Client: The target is the E3 ubiquitin-protein ligase DTX3L from Perciformes, possibly just one domain: MDDYQHPLFFEAKRLTDKEKGKIRRYFQKKRDSGGGECSAVEPAEGDAYKISFVAKEDQERVLQKKFHNISLPSGDVRLTLNRAVAPQTPEAVAPQTPETPETPETPEQPSCSHSQVNIYIL

The starting minibinder is: SEEEYVKRMLKIFKKHVKENPENFKKDFKKSLIEFLEDFIEAKKAYTKKEFKEEFYDFVKNELRYKGVSKKEAEKLAKKALKIFEELEKKYLN

A model of the two together, with the target as the first chain:
């Protein structure tokens, strides 16, 4: 918790973990996105996702760029970021109430339950 | 030529990780490989210097996200970059 205090939100189709990683790495590249050190991409309400920056200046530069074009395995996407979750216009097909999008619950982190990183030897 | 440089460094890192498997956390190894692949896929012209700066930042940012202090993350990222440069020198001359 901690240093990631400057969130931005964007809408996208359902993203895989690999796609979330690619988006995060794009927003960490200052040359490409204007951004910098940031959180993982996290789900937010509806079709929205959240990414949070450490530096306010990085957040602001990312916002100033109207469109962010990112190449994903599922195709190229063009993202627009906002400071808050935008109200969604339901152009939606039908009012479906499928249910649980499935999944996320206890945030289980099998890879790093103790927050230890060991990179003595690369 | 920069794309070829990154492809060669990717092969070198995959070999190094394969030869030292007990010393790598699985998640960091995967993230590092994906980072290198992103550069190849992006097809943008990066100089070697720009690439090394992005590599340093990537390592630092991954460590910071996992809870390593800023000072320690910077120290470890500098060490990782030094290892990168040693491998570059050894295999790319």
């Amino acid at each position: 918790m901690d240093d990631y205090q400057h969130p931005l939100f964007f809408e996208a189709k359902r993203l895989t973990d690999k796609e979330k990683g690619k988006i995060r790495r794009y927003f960490q590249k200052k040359r490409d996105s204007g951004g910098g050190e940031c959180s993982a991409v996290e789900p937010a309400e509806g079709d929205a996702y959240k990414i949070s920056f450490v530096a306010k200046e990085d957040q602001e530069r990312v916002l100033q760029k109207k469109f962010h074009n990112i190449s994903l395995p599922s195709g190229d996407v063009r993202l627009t970021l906002n400071r808050a979750v935008a109200p969604q216009t339901p152009e939606a097909v039908a009012p479906q109430t499928p249910e649980t999008p499935e999944t996320p619950e206890t945030p289980e982190q099998p890879s790093c339950s103790h927050s230890q990183v060991n990179i003595y030897i690369l | 030529s920069e794309e070829e440089y990154v492809k060669r460094m990717l092969k070198i890192f995959k070999k190094h990780v394969k030869e030292n498997p007990e010393n790598f956390k699985k998640d960091f190894k995967k993230s590092l490989i994906e980072f290198l692949e992103d550069f190849i896929e992006a097809k943008k012209a990066y100089t070697k210097k720009e690439f090394k700066e992005e590599f340093y930042d990537f390592v630092k940012n991954e460590l910071r996200y996992k809870g390593v202090s800023k000072k320690e993350a910077e120290k470890l990222a500098k060490k990782a970059l030094k290892i990168f440069e040693e491998l570059e020198k050894k295999y790319l001359n």

Consultant: All structures and binding changes here are computed by a prediction model, not measured.

Client: What does Glu54→Asp do to the binder?

Consultant: Glu54, in the third helix, only grazes the target's Lys29 and Lys30. The candidate is predicted to bind much more tightly and becomes the running best. Asp54 forms a salt bridge with the target's Arg31, as does the binder's Glu53. The shorter side chain probably holds the same charge in a better place.

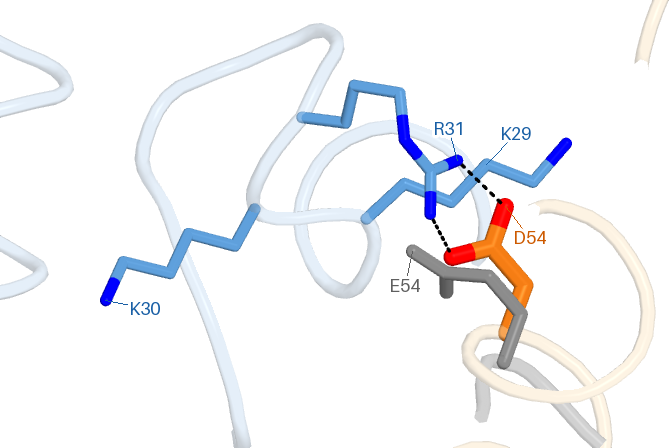
Glu54→Asp near the target's Lys29, Lys30 and Arg31, with the old side chain gray, the new one orange and target residues blue. Each close-up shows one of several predicted models, with close polar atoms joined by dashes; the text counts only contacts that most of the models share.

Client: And Glu3→Lys/His16→Tyr/Phe39→Tyr/Ala42→Asp on top of that?

Consultant: Phe39, in the second helix, rests against the target's Lys29, His16 brushes its Leu122, and the other two make no lasting contact. Predicted binding is tighter, so this is the new running best. Of the new residues, only Tyr39 keeps steady contact, still with Lys29. The binder shifts and its Glu37 pairs with the target's Lys18, though some bridges to Arg31 go. No single edit can take the credit.

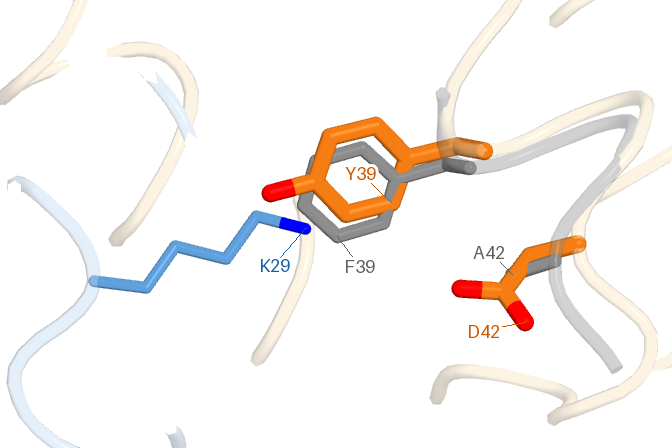
Phe39→Tyr and Ala42→Asp, with the target's Lys29.

Client: What about Phe35→Met/Asp38→Asn/Arg64→Leu?

Consultant: In the second helix, Phe35 lies against the target's Arg25, and Asp38 bridges its Lys22 and Arg25. In the third, Arg64 pairs with the target's Asp3 and Glu37. This candidate is predicted to bind far more weakly. It has no reliable placement, so new contacts are unknown, but removing complementary charges from both helices is a plausible cause.

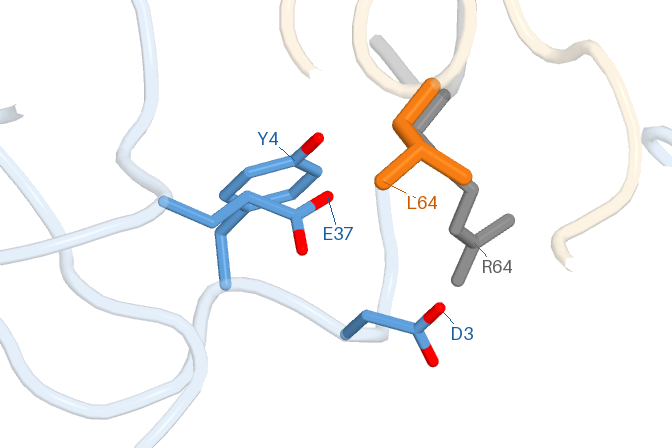
Arg64→Leu laid onto the earlier pose, with the target's Asp3, Tyr4 and Glu37.

Client: How does Leu63→Arg fare?

Consultant: Leu63, in the third helix, just reaches the target's Val117. Predicted binding is essentially unchanged, and the running best stays. Arg63 finds no steady partner. The shifted binder gains contacts with the target's Leu122 and loses a hydrogen bond to its Gln28, which may cancel out.

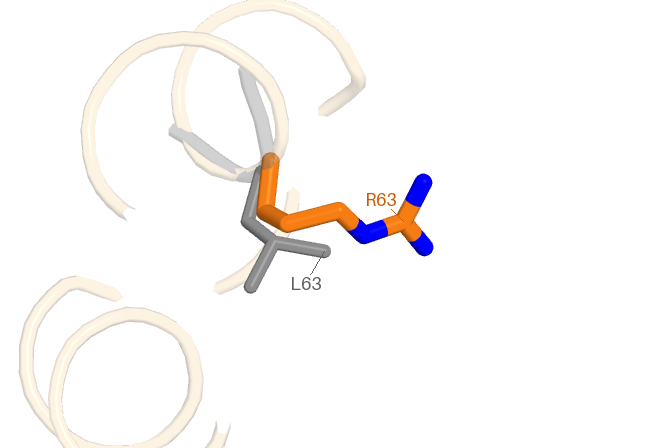
Leu63→Arg, with the old binder laid onto the new pose and no target residue close enough to draw.

Client: What happens with Phe35→Tyr?

Consultant: Phe35 is the ring against the target's Arg25. The candidate is expected to bind much more weakly. Tyr35 still meets Arg25, but the binder moves and loses its bridge to the target's Lys18. The site may lack room for an added hydroxyl.

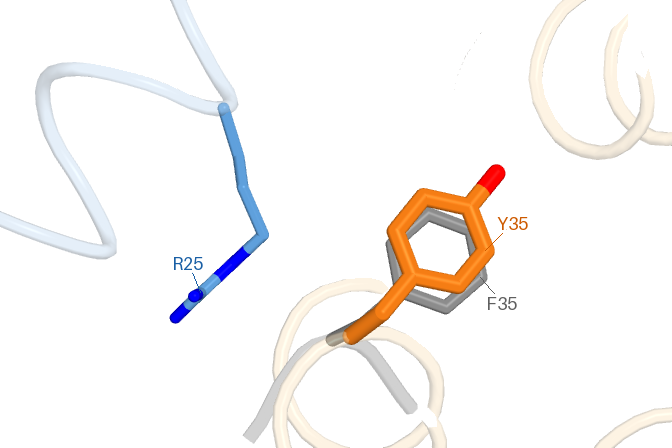
Phe35→Tyr beside the target's Arg25.

Client: And Phe24→Tyr/Phe28→His/Glu62→Leu/Leu76→Arg?

Consultant: Glu62, in the third helix, bridges the target's Arg24. Phe24 skims the target's Tyr120, Leu76 its Val117 and Ile121, and Phe28 has no steady contact. The prediction is weaker binding. His28 and Arg76 hydrogen-bond to the backbone of the target's tail, and Tyr24 meets its Leu122, but Leu62 cannot pair with Arg24. The tail contacts apparently fail to offset the losses.

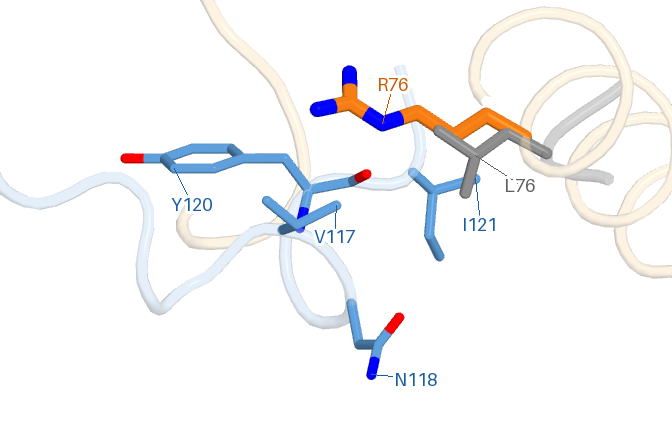
Leu76→Arg, with the target's Val117, Asn118, Tyr120 and Ile121.

Client: What comes of Phe35→Trp/Asp38→Ser/Tyr65→Phe?

Consultant: Phe35 and Asp38 engage the target's Arg25, Asp38 also its Lys22. Tyr65, in the third helix, nestles among the target's Tyr4, Arg24, Ser39 and Ala40, with a backbone hydrogen bond to Tyr4. Modelled binding is far weaker. Phe65 keeps those contacts and Trp35 still meets Arg25, but Ser38 makes no salt bridges. The lost charge and bulkier ring are the likelier culprits, though neither is isolated.

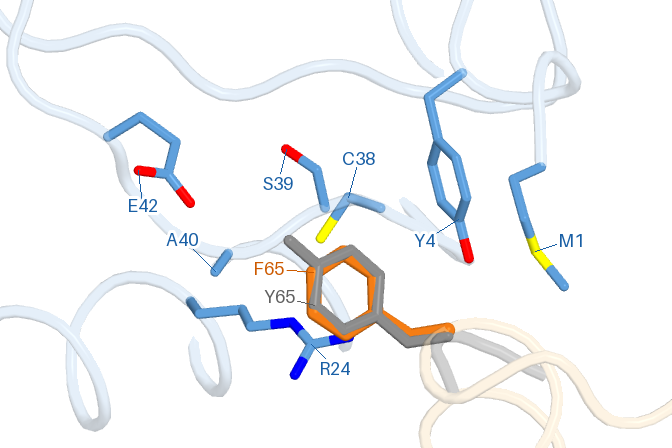
Tyr65→Phe among target residues including Tyr4, Arg24, Ser39 and Ala40.

Client: Does Phe28→Lys matter?

Consultant: Phe28, in the second helix, has no lasting hold on the target. The candidate is predicted to bind more weakly. Lys28 has no hold either, yet the pose shifts and the bridge to the target's Lys18 goes. The phenyl ring may support the binder's own fold.

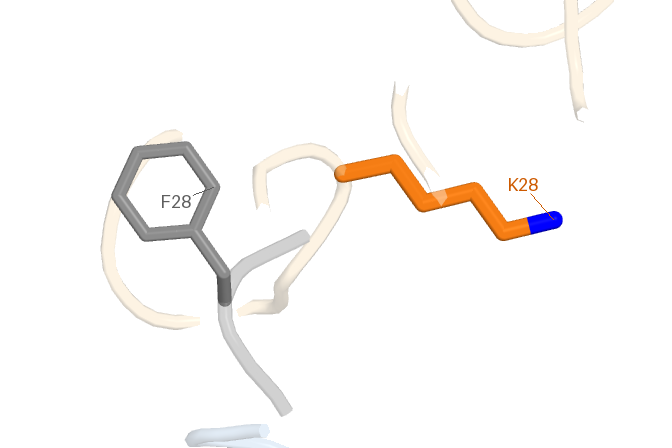
Phe28→Lys, with the old binder laid onto the new pose and no target residue within drawing range.

Client: How about Asn61→Ser/Glu62→Arg/Tyr65→Arg/Lys66→Arg?

Consultant: All sit in the third helix. Asn61 hydrogen-bonds to the target's Gln28, Glu62 pairs with its Arg24, Tyr65 fills the site beside its Tyr4, and Lys66 has no steady partner. The candidate is predicted to bind much more weakly. Ser61 hardly reaches Gln28, Arg62 loses the bridge, and Arg65 puts positive charge near Arg24. Repulsion and lost packing probably combine.

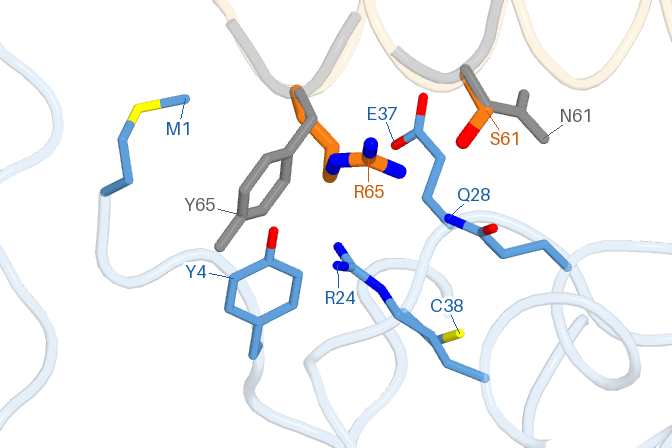
Tyr65→Arg and Asn61→Ser, with the old binder laid onto the new pose, near the target's Tyr4, Arg24, Gln28 and Glu37.

Client: And Lys25→Ser/Asp38→Glu/Asp54→Glu/Ile83→Tyr?

Consultant: Asp38 bridges the target's Lys22 and Arg25, and Asp54 its Arg31. At the target's tail, Lys25 grazes Tyr120 and Ile83 leans on Leu122. Weaker binding is predicted. Ser25 and Tyr83 both contact the tail, but Glu38 bridges only Arg25, and Glu54 trades Arg31 for the target's Lys29. This fits a preference for short acids, without isolating it.

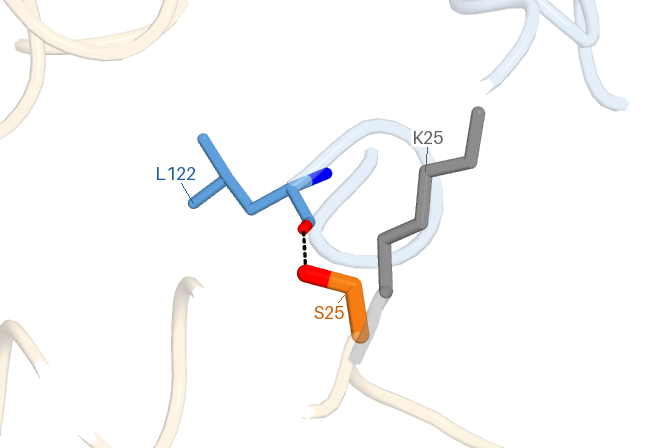
Lys25→Ser near the target's Leu122, with the old binder laid onto the new pose.

Client: What does Phe24→Leu/Lys25→Glu/Phe28→Leu give?

Consultant: The loop residues Phe24 and Lys25 brush the target's Tyr120, while Phe28 has no steady contact. The candidate is expected to bind more weakly. None of the replacements holds the target, and the binder shifts. Contacts explain little, though losing Phe28 may again disturb the fold.

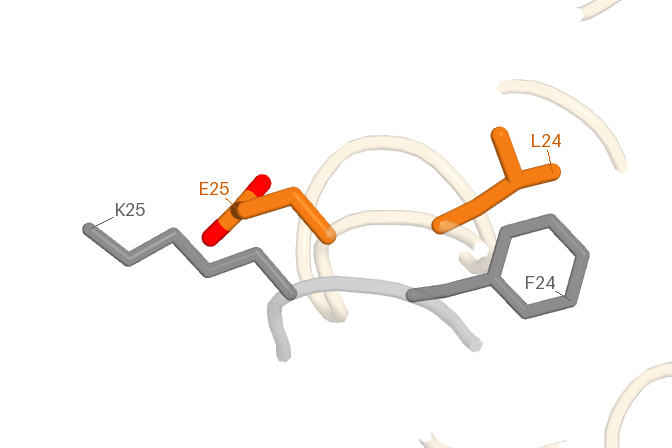
Lys25→Glu and Phe24→Leu, with the old binder laid onto the new pose and no target residue near enough to show.

Client: What about Glu62→Arg by itself?

Consultant: Glu62 pairs with the target's Arg24. Predicted binding weakens. Arg62 finds no partner, and the binder's neighbouring Asn61 lets go of the target's Gln28. Along with the earlier replacements here, this suggests Arg24 needs an acid opposite it.

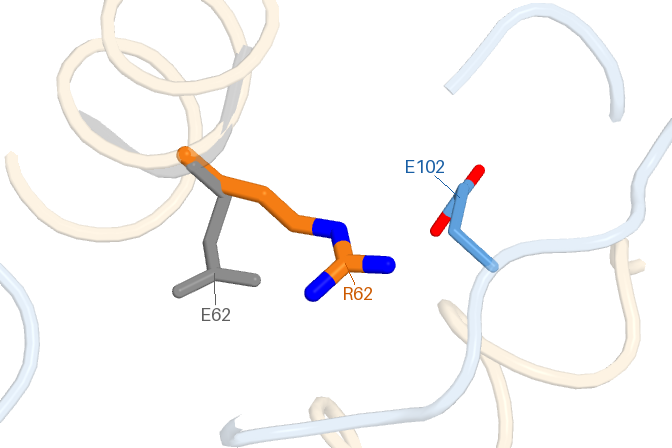
Glu62→Arg, with the old binder laid onto the new pose and the target's Glu102.

Client: And Glu72→Gln?

Consultant: Glu72, in the fourth helix, makes no steady target contact. The candidate is predicted to bind about as tightly as the running best, which stays. Gln72 is equally unengaged, so this charge seems dispensable.

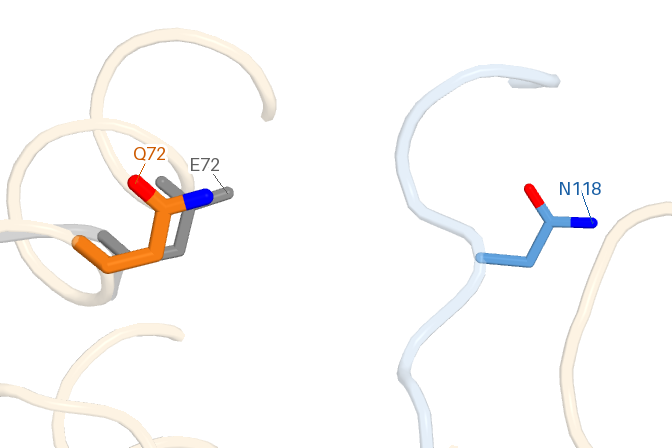
Glu72→Gln, with the target's Asn118.

Client: How does Ile12→Val/Asn23→Ile/Tyr46→Phe do?

Consultant: Ile12, in the first helix, has no lasting target contact. In the loops, Asn23 skims the target's Tyr120, Ile121 and Leu122, and Tyr46 its Lys29, Arg31 and Asp32. This candidate is predicted to bind more tightly and becomes the running best. The new residues hardly touch the target, but the binder resettles, pairing its Glu41 with the target's Lys22 and its Glu50 with Arg31. The benefit looks indirect and cannot be assigned to one edit.

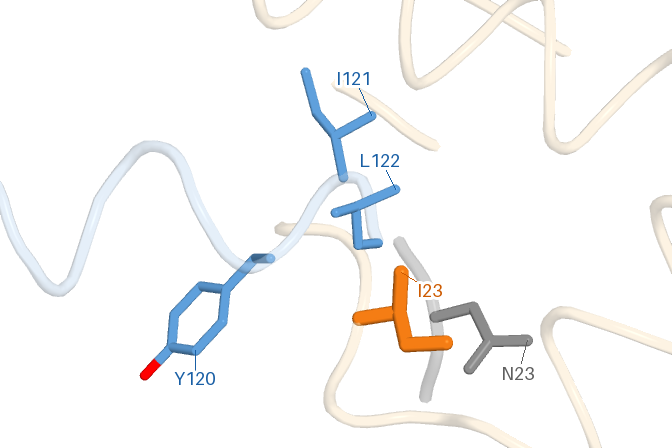
Asn23→Ile near the target's Tyr120, Ile121 and Leu122.

Client: What about Lys25→Trp/Glu34→Gln/Glu72→Thr?

Consultant: All touch the target lightly: Lys25 at Tyr120, Glu34 at Lys18 and Arg25, and Glu72 at Asn118. Modelled binding is weaker. Trp25 and Thr72 make no steady contact, Gln34 stays marginal, and the binder's Asp38 loses its bridge to the target's Lys22. Less negative charge facing that basic helix may contribute.

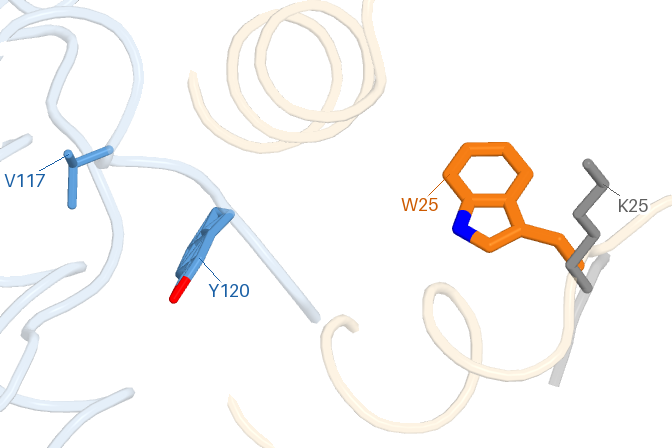
Lys25→Trp, with the target's Val117 and Tyr120.

Client: And Val68→Pro?

Consultant: Val68, in the loop after the third helix, has no steady target contact. The candidate is predicted to bind more weakly. Pro68 makes none either, but the binder's nearby Tyr65 loses its backbone hydrogen bond to the target's Tyr4. Proline's rigidity may distort this turn.

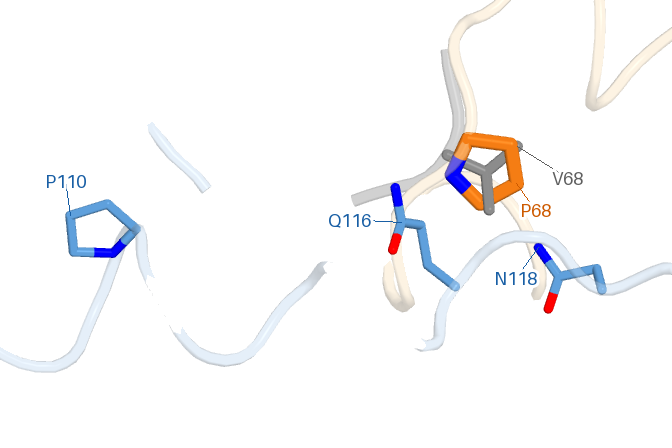
Val68→Pro, with the target's Pro110, Gln116 and Asn118.

Client: Which design comes out best overall?

Consultant: The one carrying Glu3→Lys/Ile12→Val/His16→Tyr/Asn23→Ile/Phe39→Tyr/Ala42→Asp/Tyr46→Phe/Glu54→Asp. It has a confidently modelled interface and is predicted to bind much more tightly than the start. Its sequence is: SEKEYVKRMLKVFKKYVKENPEIFKKDFKKSLIEFLEDYIEDKKAFTKKEFKEDFYDFVKNELRYKGVSKKEAEKLAKKALKIFEELEKKYLN

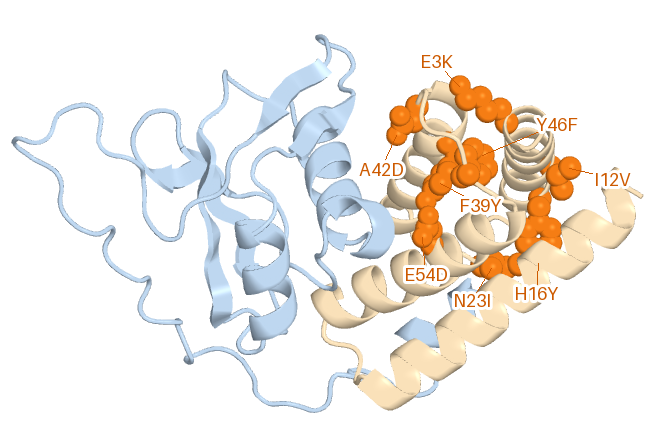
The final complex, with the target pale blue, the binder pale orange and side chains that differ from the start as orange spheres.

Client: So what does this target want from a binder?

Consultant: The predictions favor acids facing its basic residues: the binder's Glu37 opposite Lys18, Asp38 and Glu41 at Lys22, Asp38 also at Arg25, Glu62 at Arg24, and Glu50 and Asp54 at Arg31. Single edits support a short acid at 54 and negative charge at 62. In return, the binder's Arg64 meets the target's Asp3 and Glu37, and its Lys44 meets Asp32.

The favored design also sets Phe35 and Phe58 against the target's Arg25, Asn61 against its Gln28, and an aromatic ring at 65 beside its Tyr4. The predictions argue against replacing the binder's Phe35 or Phe28, putting positive charge near the target's Arg24, placing proline at binder position 68, or giving up salt bridges for contacts with the target's tail.